A phenylalanine on a helix, close beside an exposed strand edge, is the landmark of this site on an acyl-CoA thioester hydrolase of the YbgC/YbaW family.

The target sequence: MSRPTPLPASALPEGAFRATARIRFHECDPAGIVFFANWFALANVAVEEWFGAALGIDFHALHAERRTGTGFAHAEADYFAPGVMGEHIVLTPLVERIGGASYGLRVHIHRGEAELVRLRLVTATTNLDTRKAVPIPQDLRAALASYQARCAPPETLP

The starting design, a 66-residue minibinder: MKREAVVRVSNEDGHGHVSWDFYEEPAPEDTFEVKIINESDEPNPYVDQLRERGDEFKSWLKGMMN

In silico complex, binder last:
């Protein structure tokens, strides 16, 4: 497995949604460094904001009213540098893949130009009442595809 | 429902990597297990952190599976 190298924030697509956060006391160990698992919690908050702001889908309504779950089938993270209490960070979600009943996100987390953490999250869409996988709802599928295209480099035309 | 999270951790010269996979299958009782696999040949601070905060981490992981 080849290990990724960090990317500067300026290398990310201009069209991407960006969430901001400040690293807080409760996310850190006694030395003031973010406990590695709490990066996933920070990313979850950013993804929730992203659903509303970039996809136009109310995350709460998707779960509570539409009974569609977005739990993880797989998650991974590469930790390039520590996050320190009080620092300001930017979280940038990108769509990697759109499957039939799952989709993959990559979340880049930066302090200025320095990438601290990169997450890959594979989300399965499920019926929360039956716990079975369901196809990605059509409005979510369309929003994911639209966002993915918004973040792609321009195609070369003949 | 029987649920399991398999967590793989490694650390190479300060570049940490953590991955986890979630599994579930029908069962008469609800159970949740976490299996931690150290993929480094060396001491791994992520494993130490998981052991120290294991119950907190397991509770958090359980929430993430929904």

Every structure and binding effect here is computed, and nothing is measured. The landmark is target Phe36, and the neighbouring strand runs from Ala73 to Tyr79. The binder pairs its second strand with that edge, while its two helices cover target Phe35, Phe36, Ala37 and Phe40. Each mutant is built on the running best, initially the starting design, and compared with it.

Q: Does Q49M hurt or help binding to the target?

A: Neither, by prediction. On the binder's first helix, methionine lies against target Phe35 and Phe36 just as glutamine does. The greasier side chain finds no new partner and is not kept.

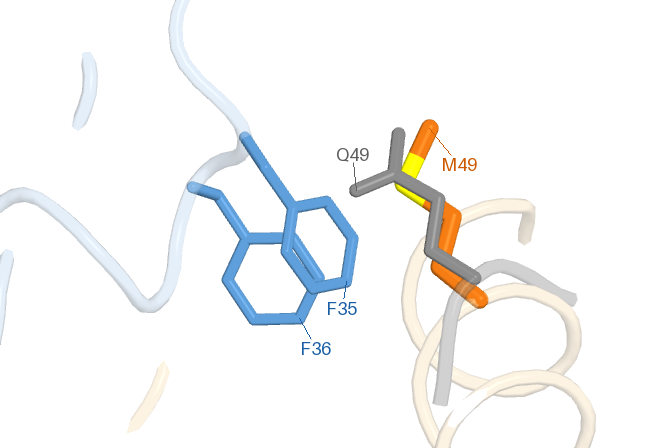
Q49M beside target Phe35 and Phe36, with the old side chain gray, the new one orange and target residues blue. Only one of the repeated predictions is pictured each time, with dashes for its possible hydrogen bonds; the text follows the consensus of the predictions, so the two can differ.

Q: Is N66D likely to strengthen binding?

A: No, it is predicted to be neutral. The binder's last residue gives up its hydrogen bond to target Arg131, and aspartate forms no lasting contact despite its complementary charge. Asn66 stays.

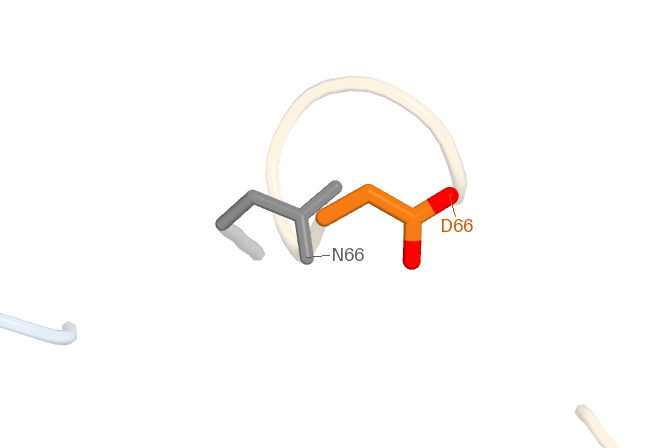
N66D, with the old binder laid onto the new pose and no target residue near enough to draw.

Q: Would F57S make the binder better?

A: Probably not; it looks far worse. Phe57, on the binder's second helix, rests on target Ala37, and with serine the binder cannot be placed reliably. The ring may help seat that helix.

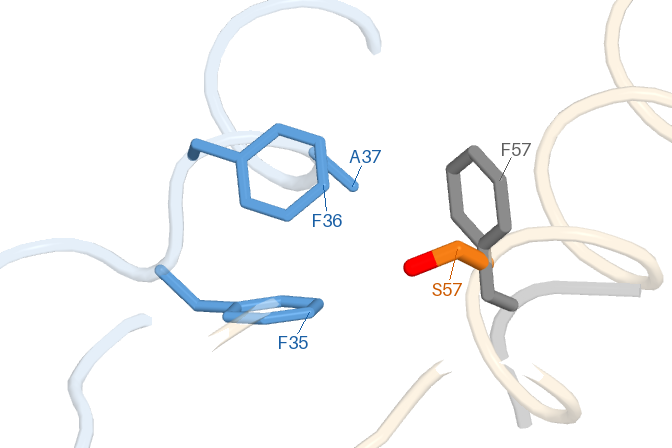
F57S near target Phe35, Phe36 and Ala37.

Q: Would H15W disrupt binding?

A: Yes, predicted binding is badly disrupted. His15, on the binder's pairing strand, nestles against target Arg3, Pro4 and Phe80 and hydrogen-bonds to Asp78. Tryptophan yields no convincing complex, perhaps because it cannot reproduce that polar fit.

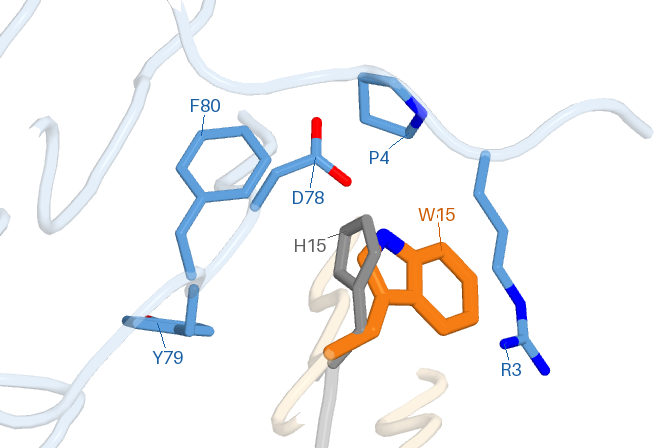
H15W among target Arg3, Pro4, Asp78 and Phe80.

Q: Do H17R and N66Y together make this a better binder?

A: No, it is modelled as about the same. Binder Arg17 trades histidine's hydrogen bonds to target Ala77 and Asp78 for salt bridges with Glu76 and Asp78. Binder Tyr66 touches target Gly71 instead of bonding to Arg131, which also loses its salt bridge to binder Glu24. Gains and losses may cancel, and neither substitution is kept.

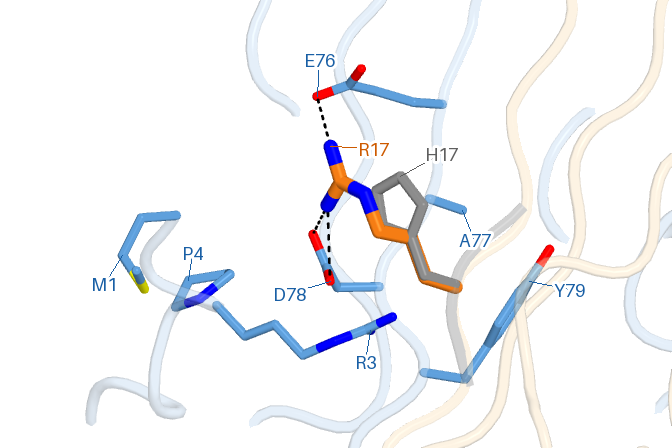
H17R near target Arg3, Glu76, Ala77 and Asp78.

Q: Does E24S hurt or help binding?

A: Neither, in the prediction. Serine drops the salt bridge from binder Glu24 to target Arg131, which suggests that this charge pair contributes little. The running best stands.

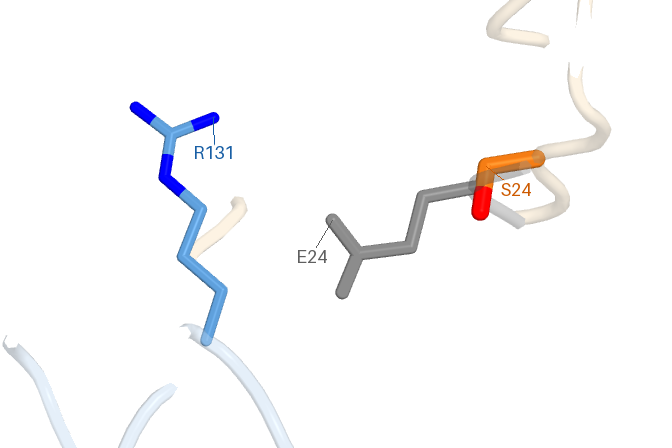
E24S beside target Arg131.

Q: Is V18S likely to strengthen binding?

A: No, it is expected to weaken it greatly. Binder Val18 presses against target Phe36 and Tyr79 while its backbone pairs with Ala77. Serine leaves no dependable bound arrangement, plausibly because a small hydroxyl group suits those aromatic faces poorly.

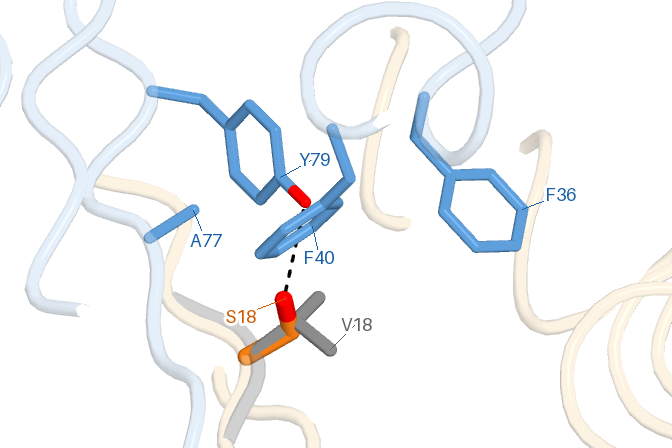
V18S among target Phe36, Phe40, Ala77 and Tyr79.

Q: Would F22I make the binder better?

A: Probably not; it looks unchanged. Binder Phe22 lies on target Phe72 and Ala73 and pairs with the latter's backbone, whereas isoleucine only grazes them. The contacts do not explain why this costs so little. Phe22 remains.

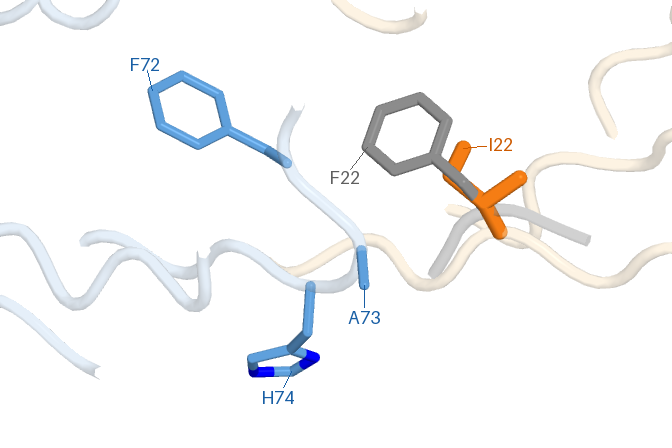
F22I beside target Phe72, Ala73 and His74.

Q: Would W20I disrupt binding?

A: No, it greatly enhances predicted binding, and this mutant becomes the running best. Binder Ile20 keeps tryptophan's contact with target Phe40 and the backbone hydrogen bonds to His74 and Ala75, though it no longer leans on Ala75. Nearby, binder Phe22 now reaches target His74. A compact, branched side chain favors strand geometry and may let the paired strands settle more comfortably.

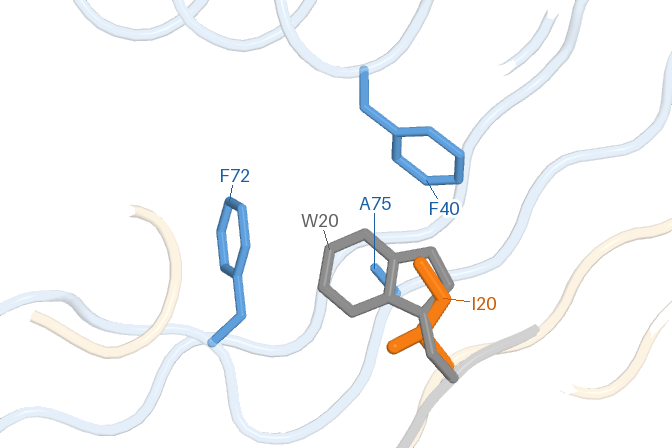
W20I near target Phe40, Phe72 and Ala75.

Q: Does Q49E make this a better binder?

A: No, the computed result is much the same. Glutamate still touches target Phe35, but leaves Phe36 and sits near the similarly charged Asp29. Binder position 49 seems tolerant, and glutamine stays.

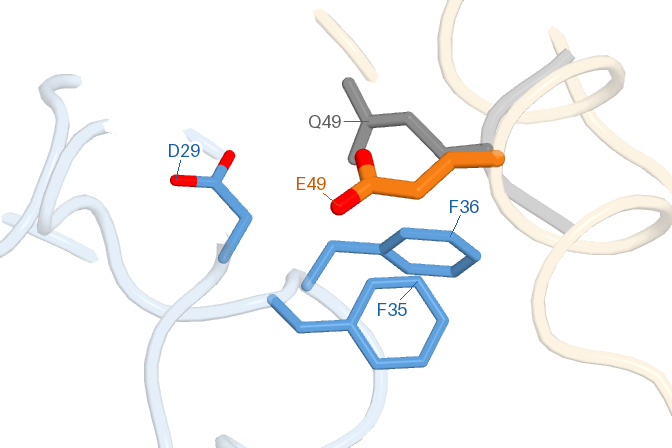
Q49E near target Asp29, Phe35 and Phe36.

Q: Do R3Y and H15F together hurt or help binding?

A: They are predicted to hurt. Binder Tyr3 replaces a positive charge near target Arg131 with packing and a hydrogen bond. Binder Phe15, however, retains only target Phe80, losing Arg3, Pro4 and the bond to Asp78. Given H15W, position 15 is the likelier culprit, though this mutant cannot separate the two. Both are discarded.

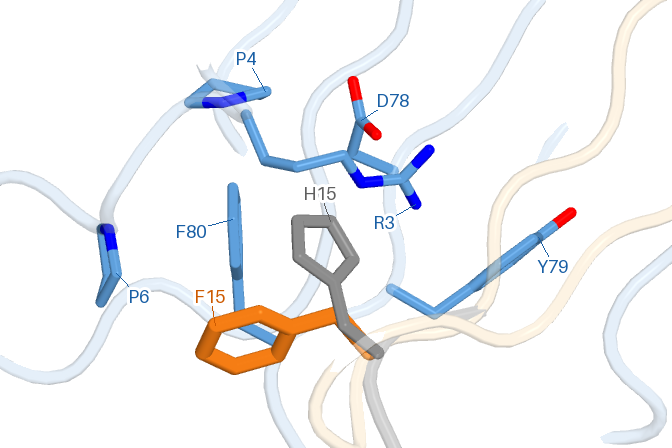
H15F among target Arg3, Pro4, Asp78 and Phe80.

Q: Is E12A likely to strengthen binding?

A: No, the expected effect is neutral. Binder Glu12 loses its salt bridge to target Arg3, while binder Asp13 comes into contact with that arginine, possibly compensating. Glu12 is retained.

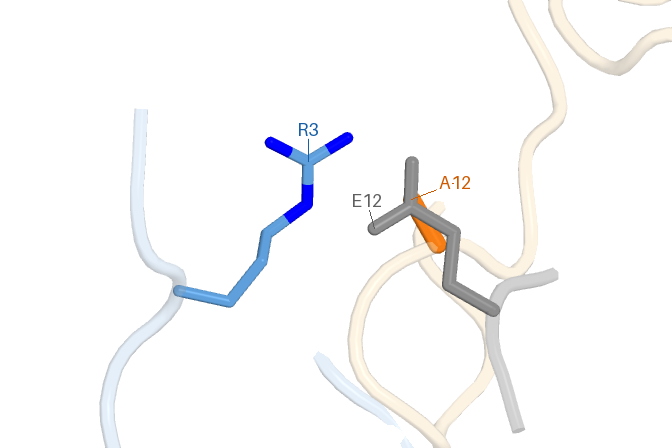
E12A beside target Arg3.

Q: Would I20N with W60F make the binder better?

A: Probably not; it looks far worse. In the running best, binder Ile20 and Trp60 both touch target Phe40, and Trp60 also meets Ala41. The mutant has no trustworthy docked structure. A polar asparagine facing Phe40 is a plausible cause, but either substitution could be responsible.

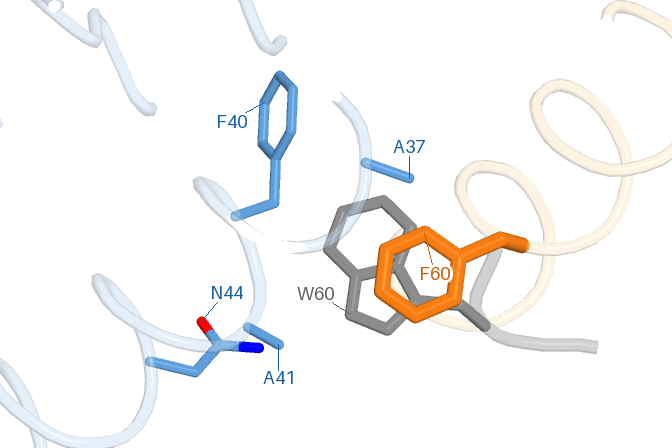
W60F near target Ala37, Phe40, Ala41 and Asn44.

Q: Would G16L disrupt binding?

A: No, modelled binding improves greatly, and Leu16 joins Ile20 in the running best. Glycine offers only a backbone hydrogen bond to target Tyr79. Leucine preserves it and lays a side chain against Phe36 and Tyr79, while binder Leu50 gains contact with target Phe35. The benefit probably comes from covering aromatic surface that glycine leaves open.

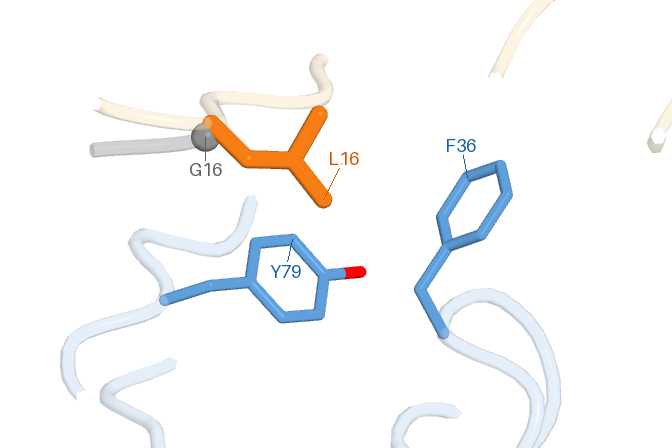
G16L beside target Phe36 and Tyr79.

Q: Do R53N and W60I together make this a better binder?

A: Yes, by prediction they do, and both are carried forward. In a binder loop, Asn53 touches target Phe35 as arginine does. Binder Ile60 leaves target Phe40, keeps Ala41 and adds Ala37 and Asn38. Along the same helix, binder Glu56 now meets target Phe35 and hydrogen-bonds to Asn38, and the backbone of binder Gly63 bonds to target Asn44. The helix may sit closer, though neither substitution can take sole credit.

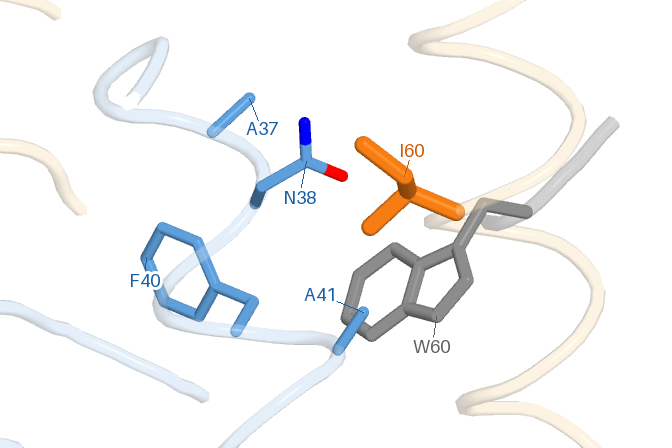
W60I among target Ala37, Asn38, Phe40 and Ala41.

Q: Does D13G hurt or help binding?

A: Neither, as computed. In the running best, the binder's loop residue Asp13 forms a salt bridge with target Arg3, which glycine merely brushes. This charge pair also seems dispensable, and the substitution is not adopted.

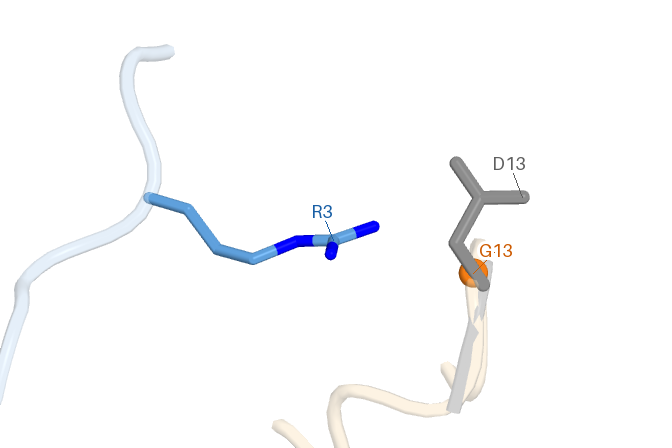
D13G beside target Arg3.

Q: Is I60Y likely to strengthen binding?

A: No, it is predicted to weaken it, so Ile60 stays. Tyrosine rests on target Phe40 and Ala41 and hydrogen-bonds to their backbone and to Asn44. Yet binder Asn53 and Glu56 lose target Phe35, and Glu56 loses its bond to target Asn38. A bulky ring may win its own contacts at its neighbours' expense.

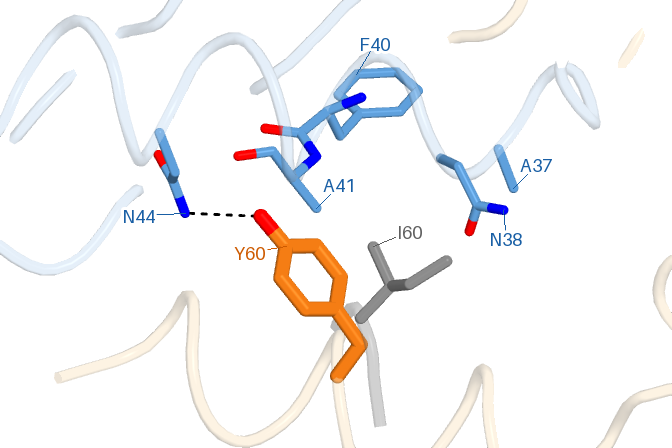
I60Y among target Ala37, Asn38, Phe40, Ala41 and Asn44.

The best design overall carries G16L, W20I, R53N and W60I, and is predicted to bind far better than the start.

Its sequence: MKREAVVRVSNEDGHLHVSIDFYEEPAPEDTFEVKIINESDEPNPYVDQLRENGDEFKSILKGMMN

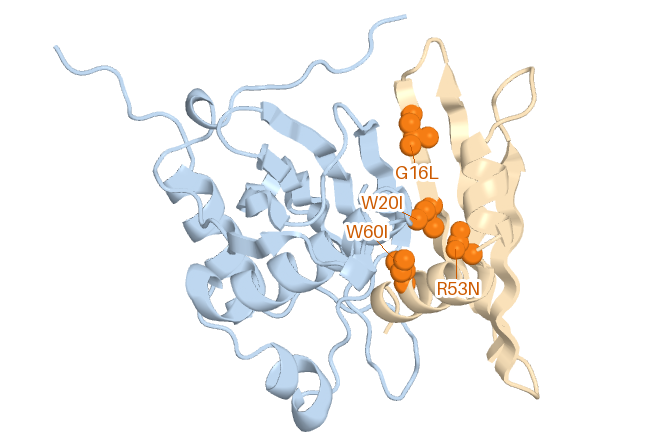
The final complex, with the target pale blue, the binder pale orange and side chains that differ from the start as orange spheres.

Against this target, the predictions favor a binder strand that pairs with the edge from Ala73 to Tyr79 and turns aliphatic side chains toward target Phe36, Phe40 and Tyr79. Binder Leu16, Val18 and Ile20 fill that role, with His15 bonding to target Asp78. On the binder's second helix, they favor Phe57 over target Ala37 and a compact Ile60, which enters together with Asn53 in the preceding loop.

Binder positions 22, 49 and 66 tolerate the substitutions tried, and individual salt bridges to target Arg3 and Arg131 appear to matter little. The predictions argue against serine at binder position 18 or 57, replacing His15 with a larger aromatic, leaving position 16 without a side chain, and placing a bulky ring at 20 or 60.